Client: The target is the DUF4926 domain-containing protein from Leptospira: MKFKELDNVILTKEVSFVDDGDEGILAVGTRGVIVHLYPNPNTVVVEFFDKDNETICVEDISVRFLELDESR

The starting binder is this nanobody: EVQLLESGGGLVQPGGSLRLSCAASGFTFRRGVMSWVRQAPGKGPEWVSGIYLGNGNTYYARSVKGRFTISRDNSKNTLYLQMNSLRAEDTAVYYCARAPLALLLLGQLGGLDYRGQGTLVTVSS

This is the structural model for those sequences.
């Protein structure tokens, strides 16, 4: 795994997130930016964005569900 | 129209405490990241702390972790920053902002549509 803070990433697996007590779903292909790294490299914090570049959520995500978005 | 109003700044001695407030209106206080950003005289903007409104998770710059606490009151659309153990290097104008955390980490305050006028914190003997 070779993710860095501020890397652009794409979600490769559907995941759920919590939004003010409600549950939302992040679809495969949702793009994000890594905003924090932990000493344990299996999980990173990702800020995910909608098509209008508004933040959908900020979540701890397993690196297994991410790929680098090299087009960026 | 997004409006943000910071308050609570002032003059405080090293080791002291202040609580900043940010009254917010004009957007849904449900999603997105709210942050505190500060700008010391003659320096570029520095992200201080953020909170994701959807789940309440909080994040801190290394320089303030353990001393500052970000919080919110959704019923009042208000963001807070409790600042303890203040140091001279914390002297700055403090702004609240609603912006992607990724942009704030890059230090890009110039592109922010959603920040207030700021509140001055001076830490001095």
């Amino acid at each position: 795994m070779k993710f860095k803070e501020l890397d652009n990433v794409i979600l490769t697996k559907e995941v759920s997130f919590v939004d003010d007590g409600d549950e939302g779903i992040l679809a495969v292909g949702t793009r994000g930016v890594i905003v924090h790294l932990y000493p344990n490299p299996n999980t990173v914090v990702v800020e995910f964005f909608d098509k209008d570049n508004e933040t959908i959520c900020v979540e701890d995500i397993s690196v297994r569900f991410l790929e680098l978005d090299e087009s960026r | 129209e997004v409006q943000l109003l910071e308050s609570g700044g002032g003059l405080v001695q090293p080791g002291g405490s202040l609580r900043l407030s940010c009254a917010a209106s004009g957007f849904t206080f449900r999603r997105g990241v709210m942050s505190w950003v500060r700008q010391a005289p003659g320096k570029g903007p520095e992200w201080v702390s953020g909170i994701y409104l959807g789940n309440g998770n909080t994040y801190y710059a290394r320089s303030v972790k353990g001393r500052f606490t970000i919080s919110r009151d959704n019923s009042k659309n208000t963001l807070y920053l409790q600042m303890n153990s203040l140091r001279a290097e914390d002297t700055a104008v403090y702004y609240c902002a609603r912006a992607p955390l990724a942009l704030l980490l890059l230090g890009q305050l110039g592109g922010l549509d959603y920040r207030g006028q700021g509140t001055l914190v001076t830490v001095s003997s």

Consultant: All structures and outcomes here are computed, so statements about binding reflect predicted interface quality and rest on no experiment.

Client: Numbering each chain sequentially, the first round makes the binder edit L105K, in CDR3. What happens?

Consultant: Predicted binding is essentially unchanged, so the starting design stays as the template, the best design so far. Leucine rests against target L6 and V35. Lysine gives up L6 but adds a salt bridge to target E5 and a hydrogen bond to the V35 backbone, while binder R30 pairs with target D20. The polar gains may simply offset the lost hydrophobic contact.

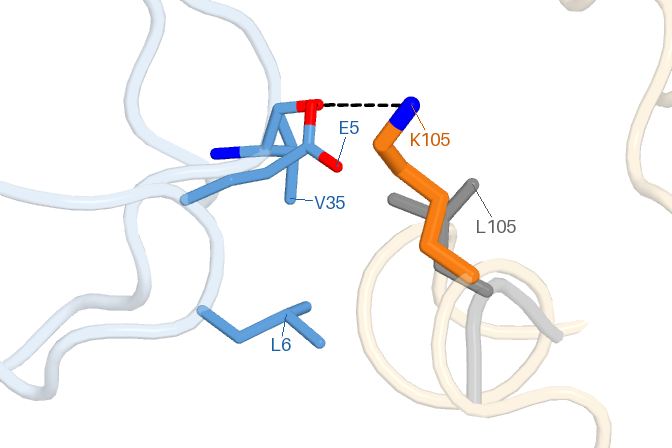
L105K beside target E5, L6 and V35, with the old side chain gray, the new one orange and target residues blue. In every panel, a dashed line is a polar contact in that particular model; the description keeps to bonds found in a majority of the models.

Client: What about L105K together with Y59F in CDR2 and A102S in CDR3?

Consultant: Predicted affinity rises sharply, and this becomes the template. F59 keeps tyrosine's contacts with target V45 and V58 and also reaches H36. S102 retains alanine's contact with target V33 and its backbone hydrogen bond to target E47, and adds another bond to E47, as suits a small hydroxyl beside a carboxylate. K105 again pairs with target E5.

Elsewhere, framework R72 of the binder gains a salt bridge to target D20, and binder R31 meets target F17. Binder Y52 gains contact with target D19 but loses its bond to the I56 backbone. Since L105K alone is neutral, the other edits probably matter, though neither is isolated.

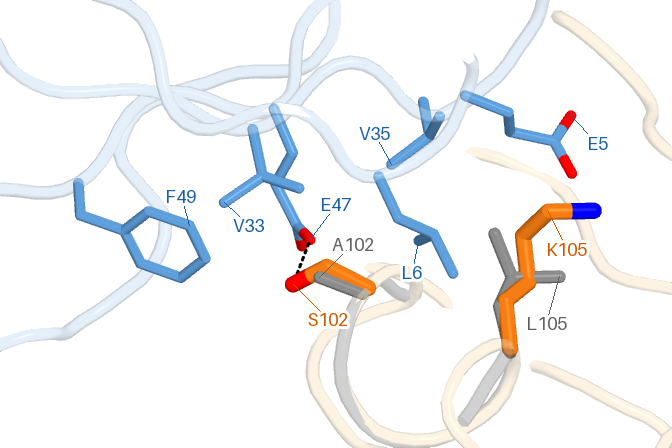
A102S and L105K with target E5, L6, V33, V35, E47 and F49.

Client: Next come V33I in the binder's CDR1, and N55S and F59Y in CDR2.

Consultant: The variant underperforms badly in silico, with no reliable placement on the target. In the template, binder V33 only grazes target E47 and V58, whereas N55 hydrogen-bonds to target E59 and the V58 backbone. Serine may be too short to keep those bonds, but any of the edits could contribute.

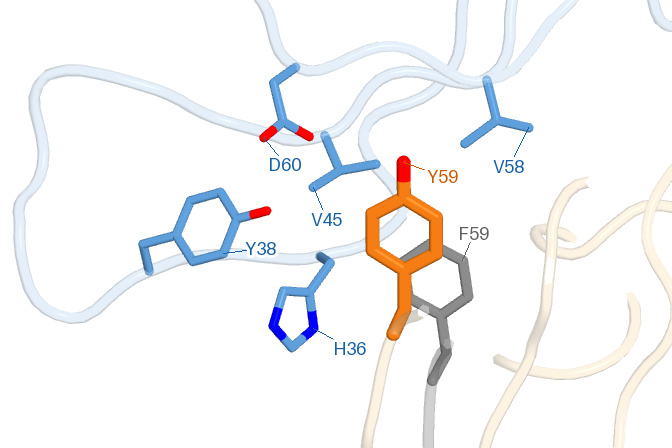
F59Y with target H36, Y38, V45, V58 and D60.

Client: How does R31L, in CDR1, do alone?

Consultant: Predicted binding is much weaker. Arginine lies against target F17 and forms a salt bridge with D19, which leucine hardly reaches. Binder R72 also loses its bridge to target D20, although binder R30 now touches that residue. A hydrophobic side chain seems a poor substitute for a positive one beside this acidic patch.

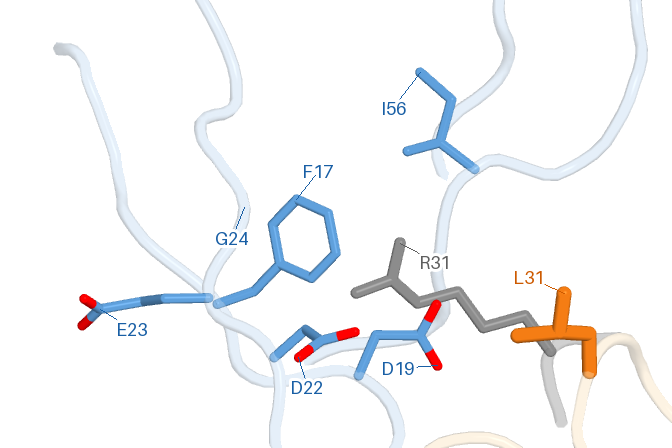
R31L near target F17, D19, D22 and E23.

Client: And R31K, with Q108F and G111D in CDR3?

Consultant: This outperforms the template in silico, so all three edits carry forward. The contacts don't explain why: K31 loses arginine's interactions with target F17 and D19, and positions 108 and 111 have no lasting target contact before or after. Keeping a positive charge might distinguish lysine from leucine, but the accompanying edits leave that uncertain.

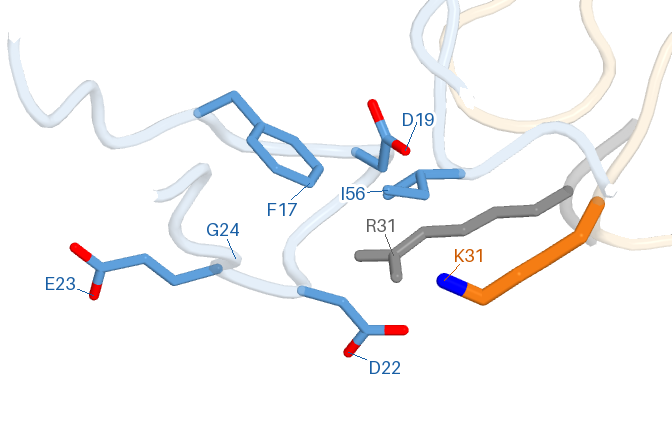
R31K near target F17, D19, D22 and E23.

Client: What do G54R in CDR2, and P100Y and S102Y in CDR3, bring?

Consultant: A steep fall in predicted affinity, and no dependable model of the complex. In the template, G54 makes a backbone-to-backbone hydrogen bond with target D20, P100 rests on target F49, and S102 bonds to target E47. Each becomes much larger, so crowding is a plausible cause.

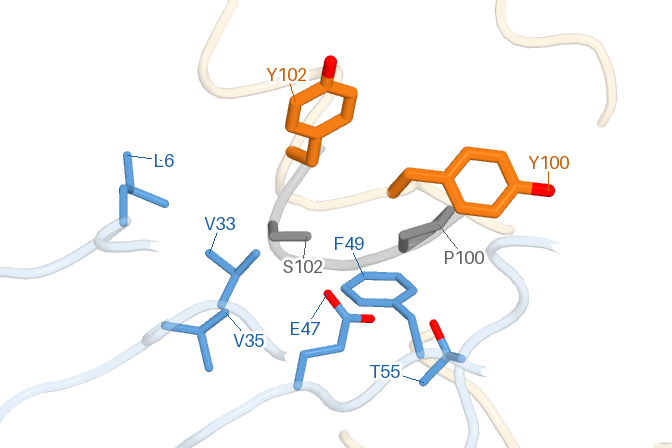
S102Y and P100Y, laid onto the template's pose, near target V33, E47, F49 and T55.

Client: Suppose the only edit is G54S.

Consultant: Predicted binding is far weaker even then, and the binder's position becomes uncertain. Glycine has no side chain and adopts backbone angles that other residues find costly. The close backbone approach to target D20 may depend on either property.

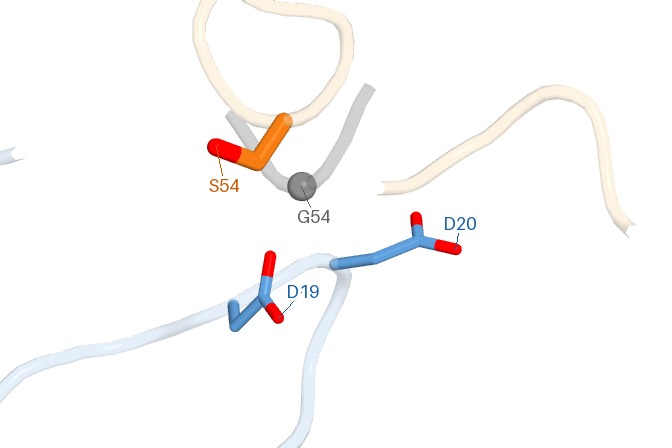
G54S beside target D19 and D20.

Client: The next round combines R30Y in CDR1 with G54W and S102H.

Consultant: It underperforms by a wide margin in silico, leaving no trustworthy contacts to read. Tyrosine cannot reproduce the template's salt bridge from R30 to target D22, and histidine puts a ring where serine bonds to target E47. Given the result for G54S, losing glycine could be enough by itself.

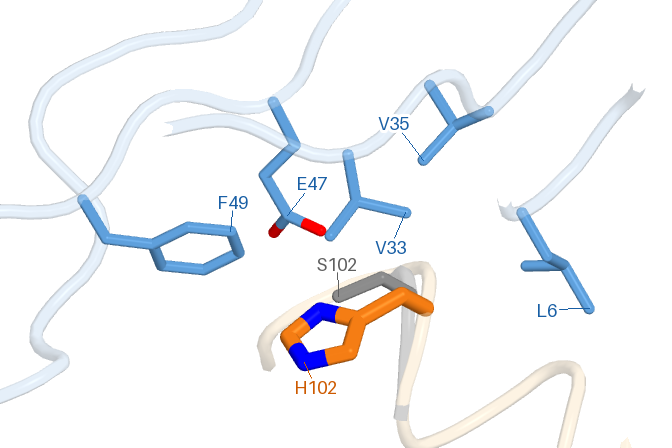
S102H among target L6, V33, V35, E47 and F49.

Client: How about Y52H and N55V in CDR2, plus K105L?

Consultant: Predicted affinity falls a long way, and no convincing binding arrangement emerges. The template's Y52 hydrogen-bonds to target D19 and lies against D19, C57 and V58, a span histidine may not cover. Valine lacks the amide that N55 offers target E59 and the V58 backbone. K105L removes the bridge to target E5, but this round cannot separate its effect.

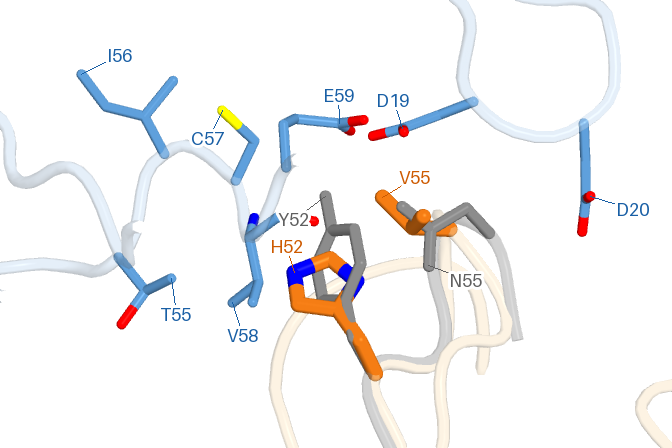
Y52H and N55V, laid onto the template's pose, near target D19, C57, V58 and E59.

Client: Then what does K105L do by itself?

Consultant: Predicted binding is stronger, and the restored leucine joins the template. It trades the salt bridge with target E5 for hydrophobic contact with target L6 and V35. Burying those side chains may be worth more than a charge pair that competes with water. The two residues are about level in the starting design, however, so the preference appears to depend on context.

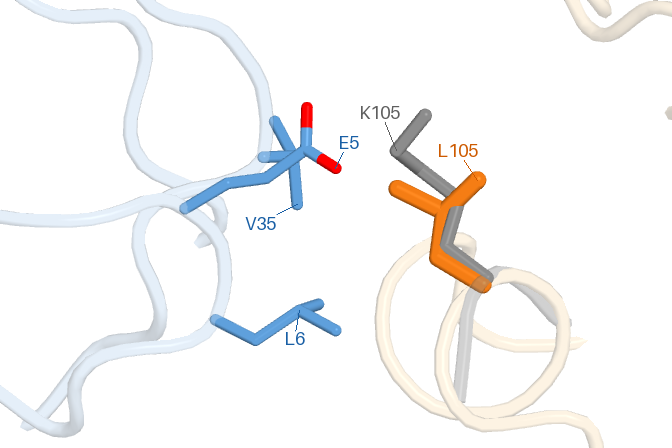
K105L beside target E5, L6 and V35.

Client: Now the binder takes R30A, V33L and Y52H.

Consultant: That set heavily underperforms the template in silico and cannot be placed with confidence. Alanine removes the charge that pairs with target D22, and leucine adds bulk near target E47 and V58. Histidine replaces a tyrosine that now bonds to both target D19 and the I56 backbone. Y52H recurs from an earlier losing set, which makes it a suspect without proving the case.

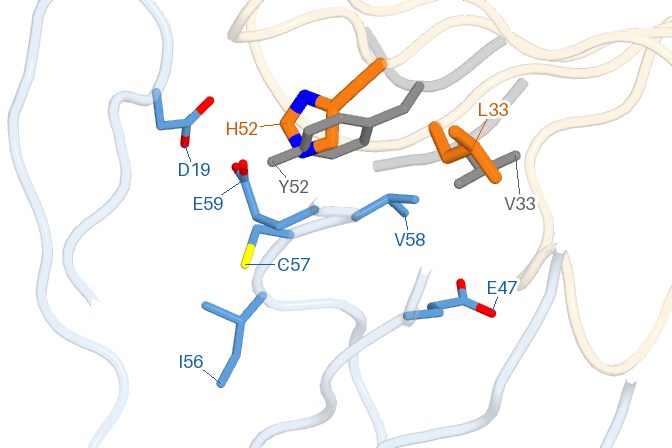
Y52H and V33L with target D19, E47, I56, C57 and V58.

Client: What follows from N55S, F59Y and S102Y?

Consultant: Much weaker predicted binding. S55 loses asparagine's bonds to target V58 and E59 and merely brushes V18. Y59 gains a bond to the target V58 backbone but leaves H36. Y102 reaches target F49, yet keeps only the backbone bond to E47. Binder Y52 also loses packing against target D19, and binder R72 its bridge to target D20. The new contacts apparently cannot repay these losses.

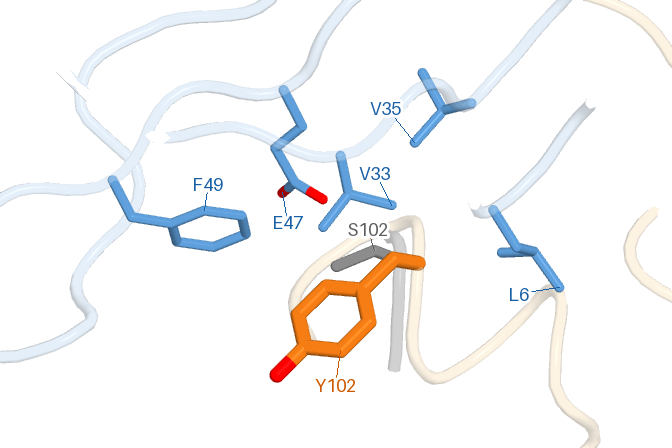
S102Y among target L6, V33, V35, E47 and F49.

Client: And P100N, S102V and L105K, all within CDR3?

Consultant: Predicted affinity drops sharply, though most contacts survive. N100 still meets target F49, and K105 pairs with target E5 while touching L6 and V35. V102 adds packing against target E47 and F49 but lacks serine's side-chain hydrogen bond. Losing that bond, or proline's restraint on the loop, could matter, but the contacts alone hardly explain so large a drop.

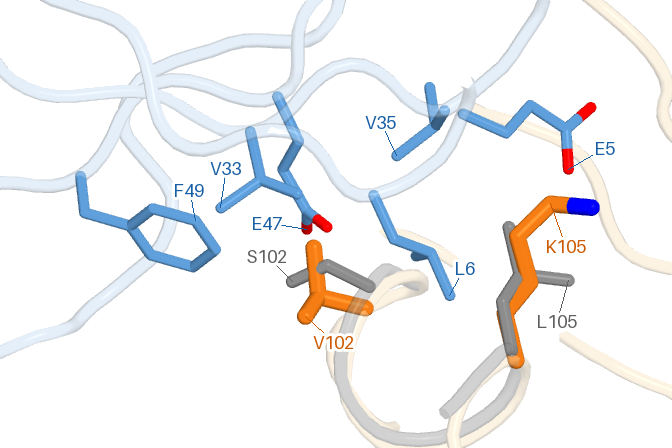
S102V and L105K with target E5, L6, V33, V35, E47 and F49.

Client: How does the single edit Y52V fare?

Consultant: It leaves predicted binding far weaker. Valine holds on to target V58 alone, giving up D19, C57 and the I56 backbone. Other binder residues lose interactions too: N55 its bond to target E59, F59 its contact with target V58, and R72 its bridge to target D20. This suggests that tyrosine's long ring and hydroxyl help seat the surrounding interface.

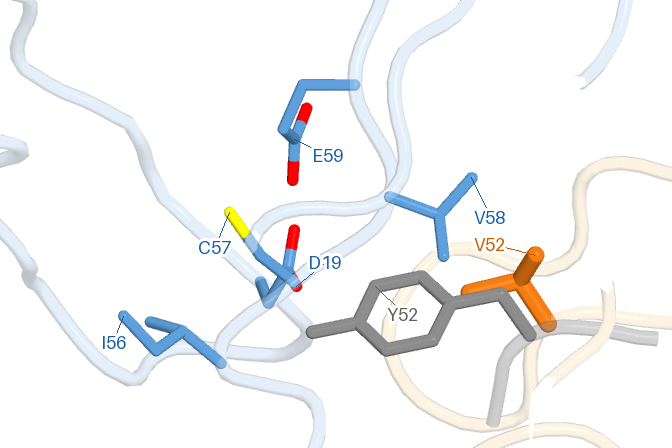
Y52V with target D19, I56, C57, V58 and E59.

Client: What if R30N comes with P100R and S102R?

Consultant: In silico, it underperforms severely. N30 loses the bridge to target D22. R100 leaves target F49 for a salt bridge to target E54 and a bond to the neighbouring N53 backbone. R102 picks up F49 but drops the side-chain bond to target E47. Binder K31 and F59 gain contacts with target D19 and V35, respectively. Even on an acidic target, new charge pairs seem unable to replace the original fit.

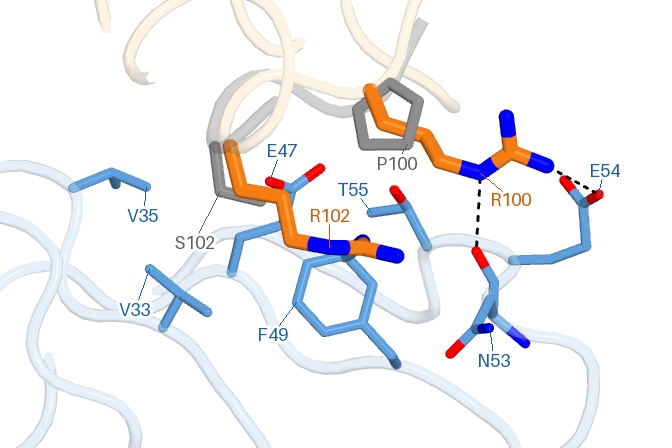
S102R and P100R near target V33, E47, F49, N53 and E54.

Client: Another round joins N57S, in CDR2, to F59Y and S102Y.

Consultant: Predicted affinity falls steeply. N57 only skims target V58 and D60, and serine makes no stable contact. Y59 keeps target H36 and V45 but loses V58. Y102 again exchanges the side-chain bond to target E47 for contact with F49. N55 is unedited here, so suspicion falls on the recurring F59Y and S102Y pair, without singling out either.

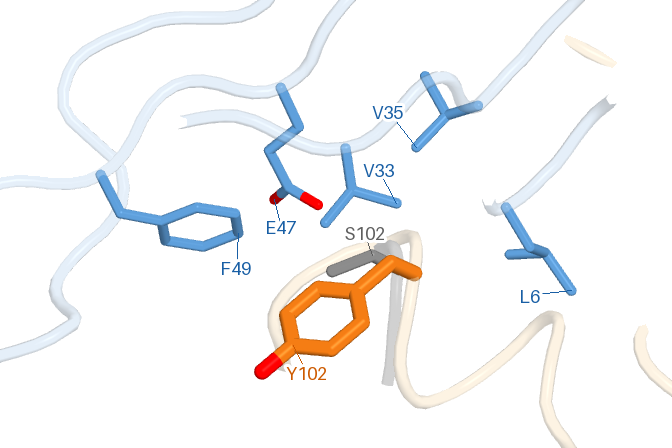
S102Y beside target V33, V35, E47 and F49.

Client: What about L53V in CDR2, with S102G and L105R?

Consultant: Predicted binding is much weaker, and the binder shifts on the target. V53 loses a faint contact with target D20. G102 retains only the backbone bond to target E47, suggesting that smallness alone is insufficient there. R105 pairs with target E5, touches L6 and bonds to the V35 backbone.

In the shifted arrangement, binder K31 replaces R30 as the partner of target D22, binder V33 meets target T55, and binder Y52 leaves target D19 and bonds to E47. No single edit can be assigned the blame.

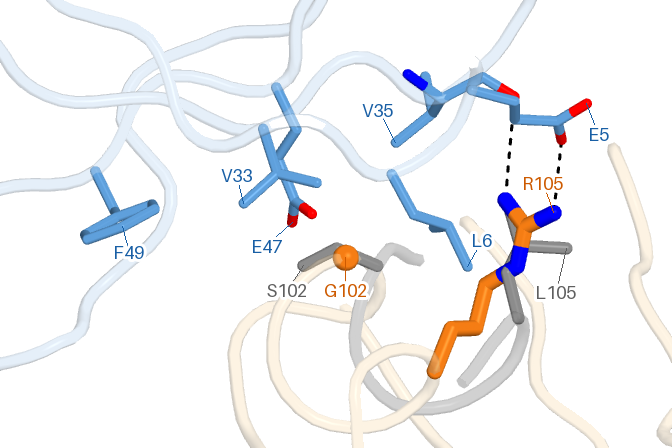
S102G and L105R with target E5, L6, V33, V35, E47 and F49.

Client: Which design is best overall?

Consultant: The template left by the lone K105L edit, whose predicted binding is far stronger than the starting design's, with a confidently modelled interface. It carries R31K, Y59F, A102S, Q108F and G111D, and its sequence is: EVQLLESGGGLVQPGGSLRLSCAASGFTFRKGVMSWVRQAPGKGPEWVSGIYLGNGNTFYARSVKGRFTISRDNSKNTLYLQMNSLRAEDTAVYYCARAPLSLLLLGFLGDLDYRGQGTLVTVSS

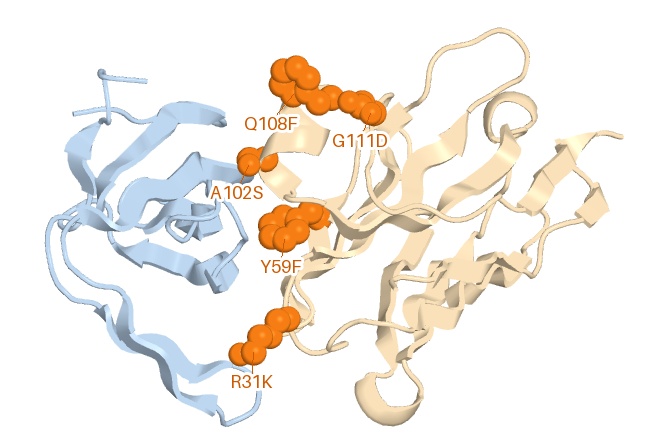
The whole final complex, with the target pale blue, the binder pale orange and side chains that differ from the start as orange spheres.

Client: So what does this target want from a binder?

Consultant: In CDR2, the predictions favor tyrosine at 52, spanning target D19 and the I56 to V58 strand, and glycine at 54 against target D20. Single edits support both. With evidence only from combined edits, they also favor asparagine at 55 for its hydrogen bonds and phenylalanine at 59 over target H36, V45 and V58.

In CDR3, they favor proline at 100 on target F49 and serine at 102 bonding to target E47, though neither is varied alone. Binder leucines 101, 105 and 106 cover target L6 and V35, with lysine at 105 at best a match for leucine. Positive side chains appear to suit the acidic patch, where binder R30 pairs with target D22, binder R72 pairs with target D20, and binder position 31 accepts arginine or lysine.

The predictions argue against adding a side chain at binder 54, shrinking 52 or putting leucine at 31, and more tentatively against bulky residues, valine or glycine at 102. They favor preserving this close fit over adding salt bridges at its expense.